User: A tryptophan sits on a helix in the site I'm studying, with lysines and arginines nearby. The target is a sulfotransferase family 2 domain-containing protein from Ideonella, and the binder is a 79-residue minibinder.

Target: MAVYSKKHNFLFLASPQTGSKAINKTLIEQLEGEQIPKADVRKNGKVVANKHHTTIKMLLNSKLLTQEEVKQAFKFVGVRNPYDLLVSRYMKLRGRFAASGEKANWAQKNEALATRVTMANEMTFPEWLKEVHSEFLSGERTFKGPMLYLEGVDHVIRFEKLQEGFDEAMQRIGVPGKIEVAQFNVTTERVDSGKKRDFREFYDASSIELVQKLYAPVIERFGYQFDQA

Starting binder: MSEELESVLRELASDHSDYIDAMTADGEGVLSDDEYRKTLNLILDDIVERHGVSPETTKETRDGINNGDSFEEVLDKFQ

The two are predicted to dock like this:
Amino acid sequence: MAVYSKKHNFLFLASPQTGSKAINKTLIEQLEGEQIPKADVRKNGKVVANKHHTTIKMLLNSKLLTQEEVKQAFKFVGVRNPYDLLVSRYMKLRGRFAASGEKANWAQKNEALATRVTMANEMTFPEWLKEVHSEFLSGERTFKGPMLYLEGVDHVIRFEKLQEGFDEAMQRIGVPGKIEVAQFNVTTERVDSGKKRDFREFYDASSIELVQKLYAPVIERFGYQFDQA
Amino acid sequence: MSEELESVLRELASDHSDYIDAMTADGEGVLSDDEYRKTLNLILDDIVERHGVSPETTKETRDGINNGDSFEEVLDKFQ
Repeated sequence: MAVYSKKHNFLFLASPQTGSKAINKTLIEQLEGEQIPKADVRKNGKVVANKHHTTIKMLLNSKLLTQEEVKQAFKFVGVRNPYDLLVSRYMKLRGRFAASGEKANWAQKNEALATRVTMANEMTFPEWLKEVHSEFLSGERTFKGPMLYLEGVDHVIRFEKLQEGFDEAMQRIGVPGKIEVAQFNVTTERVDSGKKRDFREFYDASSIELVQKLYAPVIERFGYQFDQA
Repeated sequence: MSEELESVLRELASDHSDYIDAMTADGEGVLSDDEYRKTLNLILDDIVERHGVSPETTKETRDGINNGDSFEEVLDKFQ
């Protein structure tokens, strides 16, 4: 989801699994933020703007915002250590959509999702990581990953310092006082079953090198290192 | 709106969000319209079965899914 406020002149982009749900809730409830798009945007039967993970490019291409509106808005987005994020994604597939769980019965009937869940449950993390990035490693597709959301923003909130990053964003848009990020962020953290284990335990040398190669733009820009949290 | 209905709607939204996250986690995924609508029906079927929701309650919601309603419109019709 993206959250736009014309009154406060900001645009927040909800990058996946970066604490964006808690920030979205706070901006909508306390700062007159409006979800944009309010619904998925379709063209020729395909979703071209996903209401859950909207980029600046999607907003412009679907004409939901003009170039001038985007230029004028204070644009901000969350970022997370990619080494930690990938383990979180792996563990979510294993925990949330477990093949034998009654809660995931509908997921087993979705062939594409069931395949992703099976891969995560049958593969080690290094094997899974290589498989899910195989098209990017072969050069069949160009990898952008988190950079899809980071392009053209004014400020970045680190997942690891969520409240501090949010406070800085509020100061830059001129919002007076202190606003605490909603406790819904705590619930989002709890759905990540891998959080209690150090993410470094999941990696071998080849998987570290893979992430360093593909996620280099994020790692280098934000100083995320495998040996540093 | 009853507390039970609010819980059902929250679970529907949660399942939908988790589906989107799983399918678009790299930020580059595009879902075919047919696969998306089929999955919304699967999520609805699962929730209806587990909570014992009547077919009459879900008729407009299911018709909306099949006619290409947005997820927000799907949630609105479920009420």

Model: That is the target's W106. Every structure and outcome here comes from computation rather than measurement. Each candidate makes substitutions in the baseline, meaning the best binder so far, and is compared with it.

User: Binder V48, in helix 2, has no stable contact with the target. Is V48I predicted to be the better binder?

Model: No, it is predicted to be comparable, so the baseline stays. Isoleucine doesn't engage the target either, which probably explains why its extra carbon makes little difference.

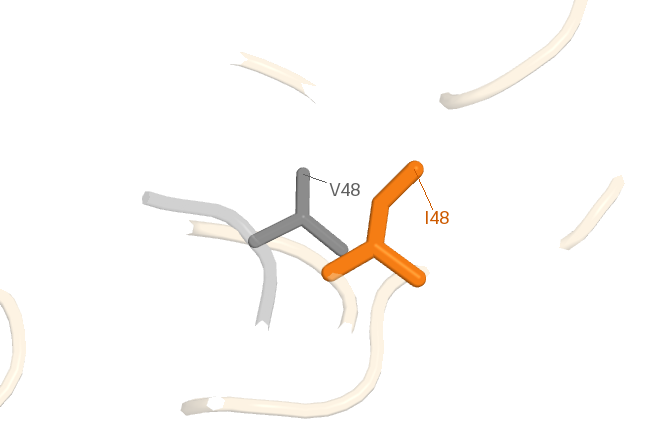
V48I, with the old side chain gray and the new one orange; target residues, blue elsewhere, are too distant to draw. Dashes in these pictures mark polar contacts in a single prediction; some don't hold up in repeat predictions, and the text doesn't count them.

User: Binder Y19 in helix 1 and D46 in helix 2 both rest against target W106. Should I prioritize Y19I+D46I?

Model: No, predicted binding falls sharply. The binder can no longer be placed reliably. Branched isoleucines may fail to cradle the tryptophan ring, though neither substitution can be blamed alone.

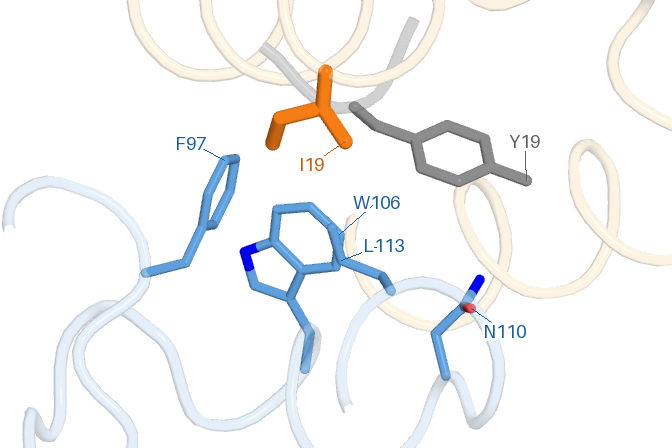
Y19I laid onto the earlier pose, with target F97, W106, N110 and L113.

User: Binder S14, in helix 1, just grazes target R96. Summarise what S14E does to binding.

Model: Predicted binding is unaltered, so it isn't kept. The glutamate forms a salt bridge with target K103, but an exposed ion pair may barely repay the cost of shedding water.

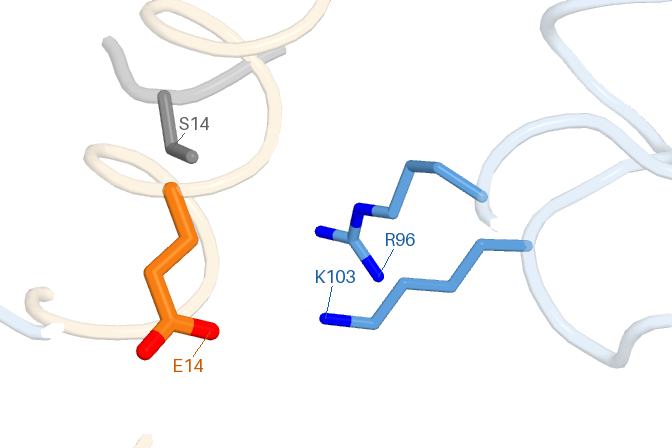
S14E with target R96 and K103.

User: Binder I43, in helix 2, leans on target W106. Weaker or stronger with I43L?

Model: Neither, as modelled, and I43 stays. Leucine meets the same ring, suggesting that either hydrophobic shape serves.

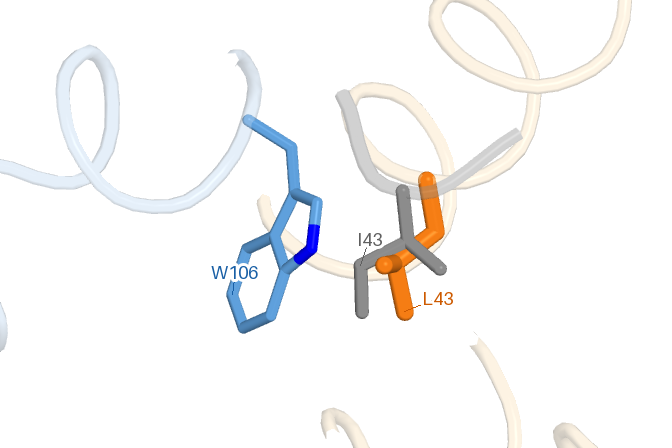
I43L beside target W106.

User: Binder D15, in helix 1, forms a salt bridge with target R96, and T39, in helix 2, hydrogen-bonds to target N110. Both touch W106. Tell me plainly whether D15W+T39Y helps or harms.

Model: It harms predicted binding and is dropped. W15 lies against target R96, F97 and W106, and Y39 against W106, but their predecessors' polar bonds are gone. Aromatic bulk may not make up for that, though the substitutions' effects can't be separated here.

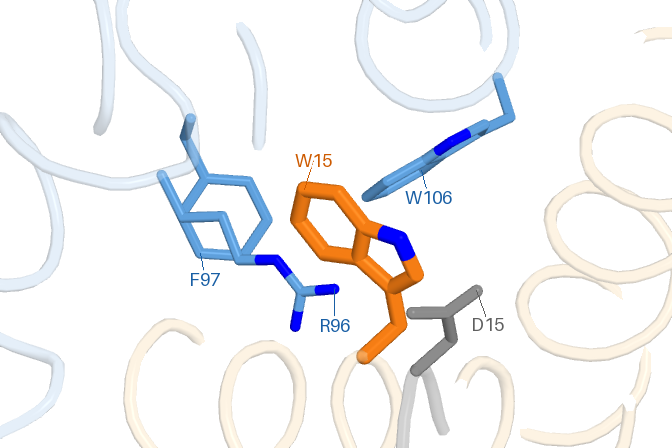
D15W with target R96, F97 and W106.

User: Binder S70, in a loop, sits against target A39. Is S70D predicted to bind better?

Model: Yes, it is predicted better and becomes the baseline. The aspartate only brushes target K38, while binder M23 gains contact with target A112. A negative charge near lysine may help, but so faint a contact is an incomplete explanation.

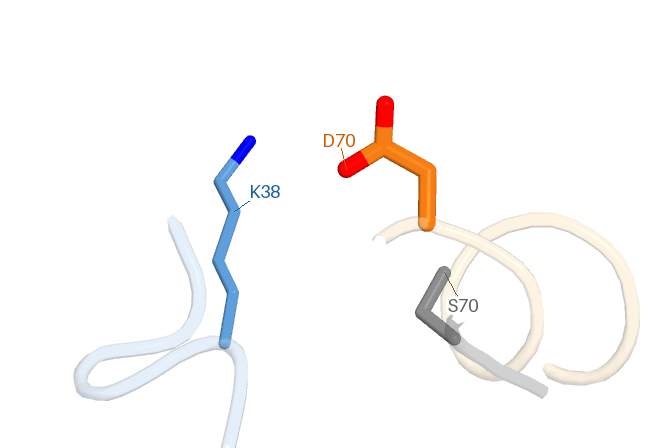
S70D with target K38, the old binder laid onto the new pose.

User: Binder S17, in helix 1, hydrogen-bonds to target K21. Should I prioritize S17P?

Model: No, expected binding drops steeply, and no dependable binding arrangement emerges. Proline lacks both serine's hydroxyl and a backbone amide hydrogen, so it probably removes that bond and distorts the helix.

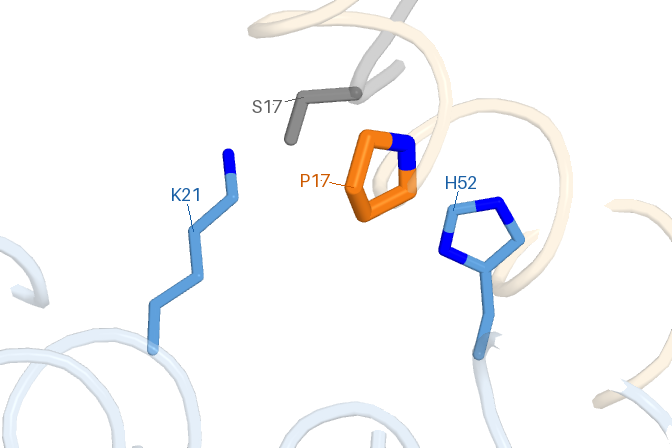
S17P with target K21 and H52.

User: Binder L42, in helix 2, lies against target K109. What is the binding consequence of L42P?

Model: Greatly reduced binding is predicted. Proline hardly reaches target W106, binder T39 loses W106 and N110, and binder I20 loses target H52. Such widespread losses suggest a disrupted helix.

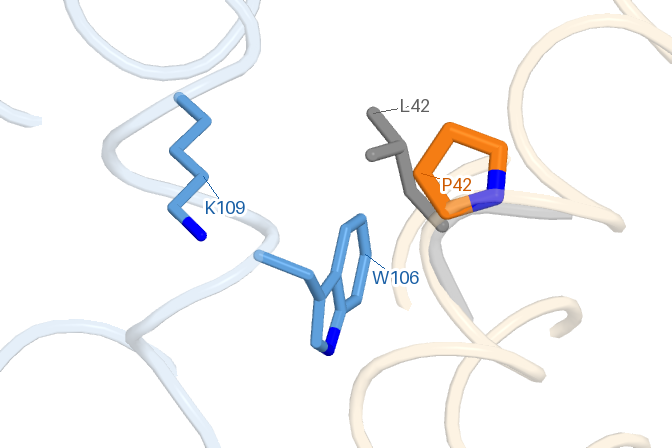
L42P with target W106 and K109.

User: Binder D15 pairs with target R96 and touches W106, while the binder's loop residue V30 touches target V47. Weaker or stronger with D15W+V30F?

Model: Neither, by prediction, so the baseline holds. W15 again meets target R96, F97 and W106, and F30 spreads across target V47, N50 and M58. The added packing might offset the lost salt bridge, or each substitution might be neutral.

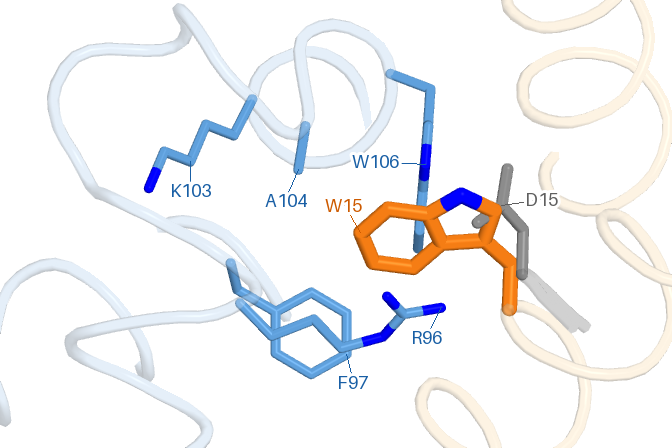
D15W with target R96, F97, K103, A104 and W106.

User: Does D15E help or harm, given that same aspartate's contacts with target R96 and W106?

Model: It harms computed binding. Glutamate keeps both the salt bridge and the ring contact, so the contacts don't explain the decline. Size alone seems an unlikely cause, since tryptophan is tolerated alongside V30F.

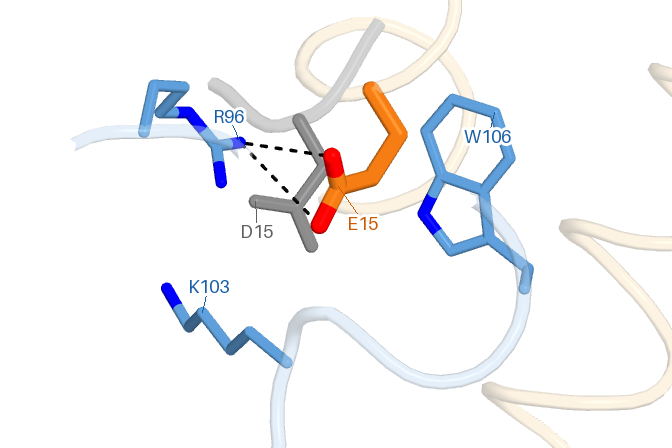
D15E with target R96, K103 and W106.

User: In binder helix 2, T39 touches target W106 and bonds to N110, and R50 skims target E102. Is T39N+R50T predicted to be the better binder?

Model: Yes, predicted better, and both join the baseline. N39 keeps threonine's partners, T50 has no lasting target contact, and binder E49 gains a salt bridge to target K103. Removing arginine may free that neighboring glutamate, or asparagine may fit better; neither gets sole credit.

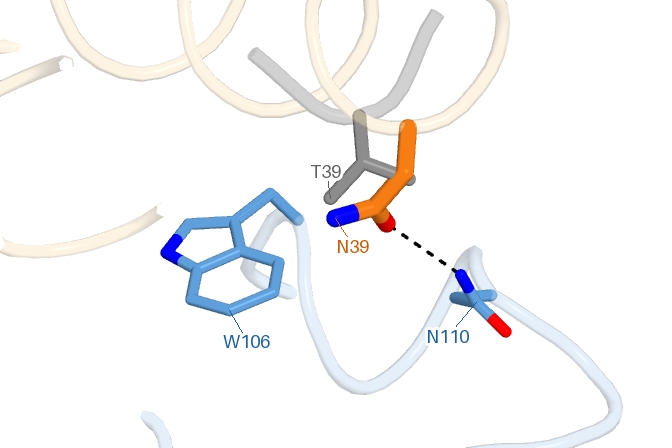
T39N with target W106 and N110.

User: Binder D33, in helix 2, now only grazes target R42, while N39 contacts target W106 and N110. Should I prioritize D33N+N39T?

Model: No, predicted binding falls a long way. N33 brushes target D40 and R42, and T39 keeps asparagine's partners, but binder L42 loses target N110. Losing a negative charge near R42 could matter, as could undoing T39N.

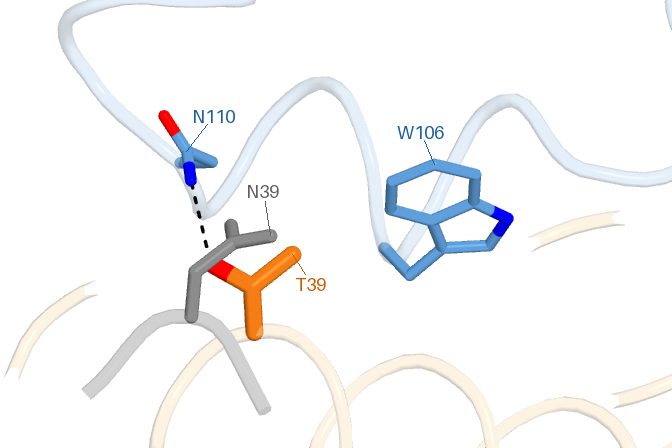
N39T with target W106 and N110.

User: In the loop after binder helix 1, A25 rests on target R89 and L31 has no consistent target partner. Summarise the effect of A25G+L31V.

Model: Much reduced binding is predicted. G25 only skims target P16 and R89, V31 scarcely reaches target D40, and binder E49 loses its bridge to K103. Glycine may sacrifice packing and loosen the loop, though valine could contribute too.

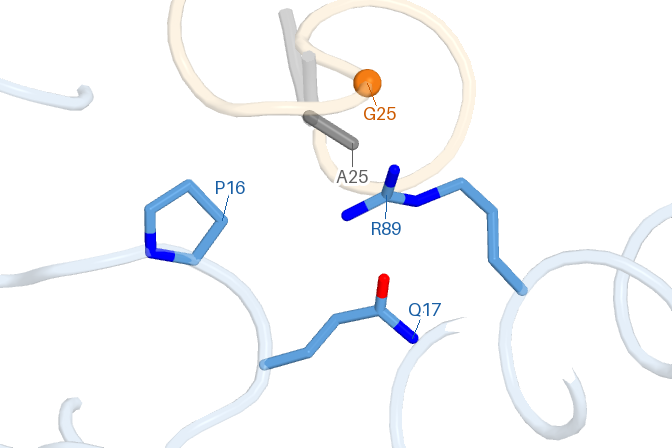
A25G with target P16, Q17 and R89.

User: Binder F71, in helix 4, makes no stable target contact. Weaker or stronger with F71P?

Model: Stronger, as predicted, and it is carried forward. Proline doesn't engage the target either, but hydrogen bonds appear from binder T24's backbone to target H53 and from binder Y36 to target D40. Binder D70 meets target A39, while N39 leaves W106. Proline often suits the start of a helix, so it may help indirectly by settling the adjacent loop.

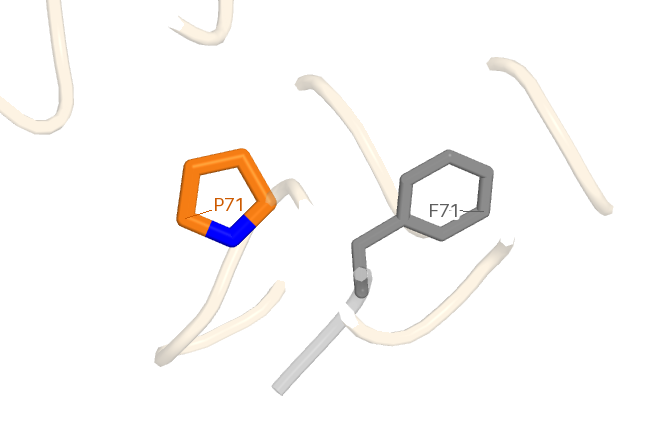
F71P, the old binder laid onto the new pose, with no target residue near enough to draw.

User: Binder I20, in helix 1, presses against target H52. Tell me plainly whether I20Y helps or harms.

Model: It harms predicted binding severely. Tyrosine keeps H52 and hydrogen-bonds to target N50, but the binder loses backbone bonds from T24 to H53 and from G29 to N50. The larger ring probably displaces that loop.

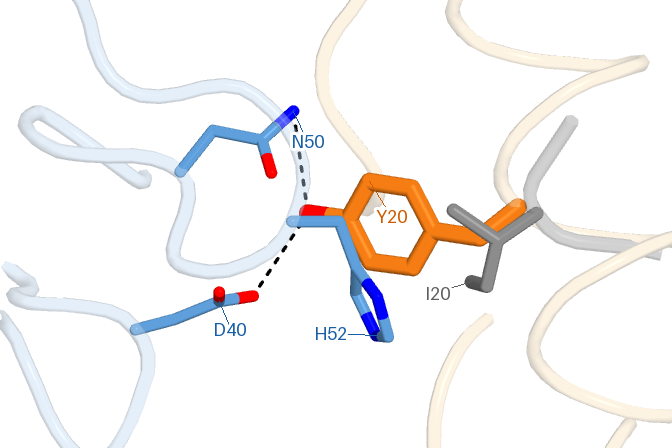
I20Y with target D40, N50 and H52.

User: Binder A22, in helix 1, touches target F97. Is A22L predicted to bind better?

Model: No, it is predicted to be far worse. Leucine reaches target R89, L93 and F97, but the binder shifts: its D21 loses a salt bridge to target K92, and its M23 leaves target A112 and L113. The space seems too small for leucine.

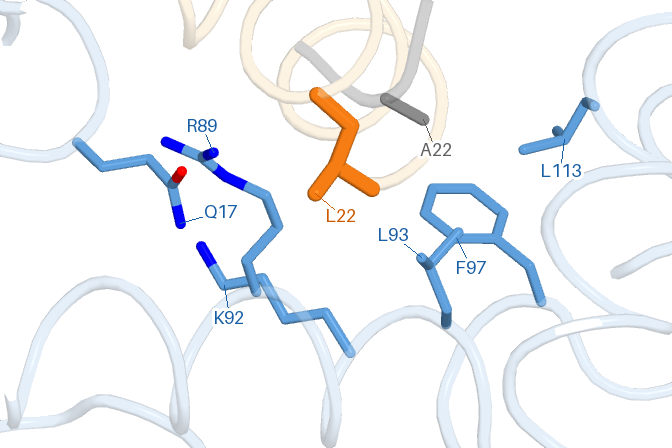
A22L with target R89, K92, L93, F97 and L113.

User: Binder D15 pairs with target R96 and now also hydrogen-bonds to W106, while the loop backbone at binder G29 bonds to target N50. Should I prioritize D15E+G29S?

Model: No, modelled binding falls heavily. E15 keeps the salt bridge but loses the hydrogen bond, and S29 gives up N50, merely brushing target R116. D15E is unfavorable alone on an earlier baseline, and serine may add to that by disfavoring a turn that glycine allows.

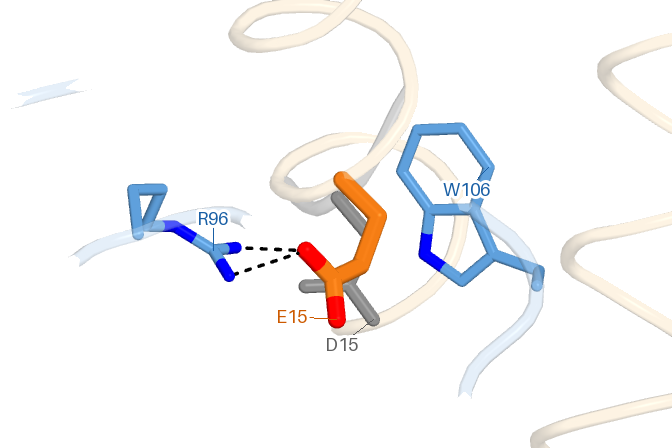
D15E with target R96 and W106.

User: Binder M23, in helix 1, nestles against target A112, L113 and R116. Summarise the consequence of M23R.

Model: Predicted binding is drastically reduced, with no trustworthy placement of the binder. Arginine probably suits neither the hydrophobic patch nor the positive charge of R116, so methionine stays.

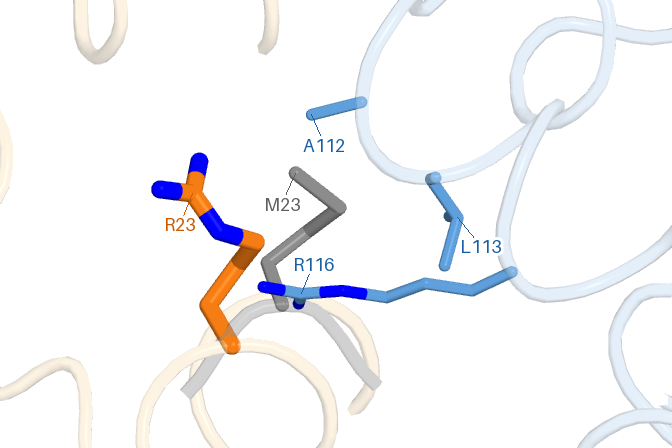
M23R with target A112, L113 and R116.

User: Which design is best overall?

Model: The one carrying T39N+R50T+S70D+F71P, which is predicted to bind far better than the start.

Final binder: MSEELESVLRELASDHSDYIDAMTADGEGVLSDDEYRKNLNLILDDIVETHGVSPETTKETRDGINNGDDPEEVLDKFQ

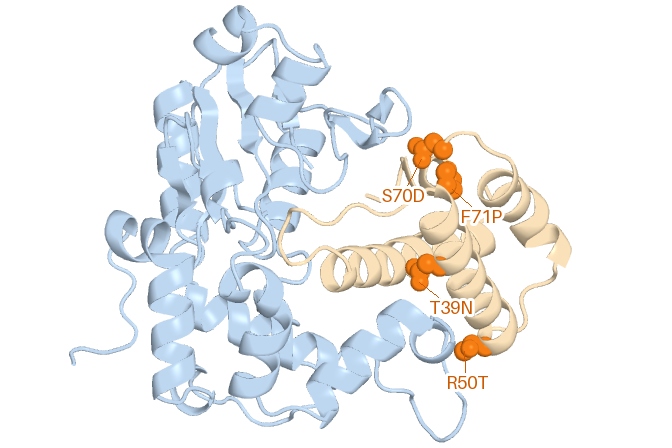
The final complex, target pale blue and binder pale orange, with side chains that differ from the start as orange spheres.

User: What does this target want from a binder?

Model: The predictions favor acidic side chains facing its basic ones: binder D15, D18 and D21 against the target's K21, K92 and R96 cluster, with binder E28, D33, E49 and E72 meeting R141, R42, K103 and K51 respectively. They favor surrounding target W106 with the binder's aromatic Y19, D15, D46, and isoleucine or leucine at 43. Hydrophobic I20, M23 and L42 cover target H52, L113 and K109 respectively, while small A22 fits beside F97.

They also favor aspartate at binder position 70, proline at 71, and N39 together with T50. The loop's small A25 and G29 look worth keeping, as does D33, though that evidence comes from paired substitutions. They disfavor proline within the contacting helices, bulkier residues at 20 or 22, positive charge at 23, and glutamate at 15.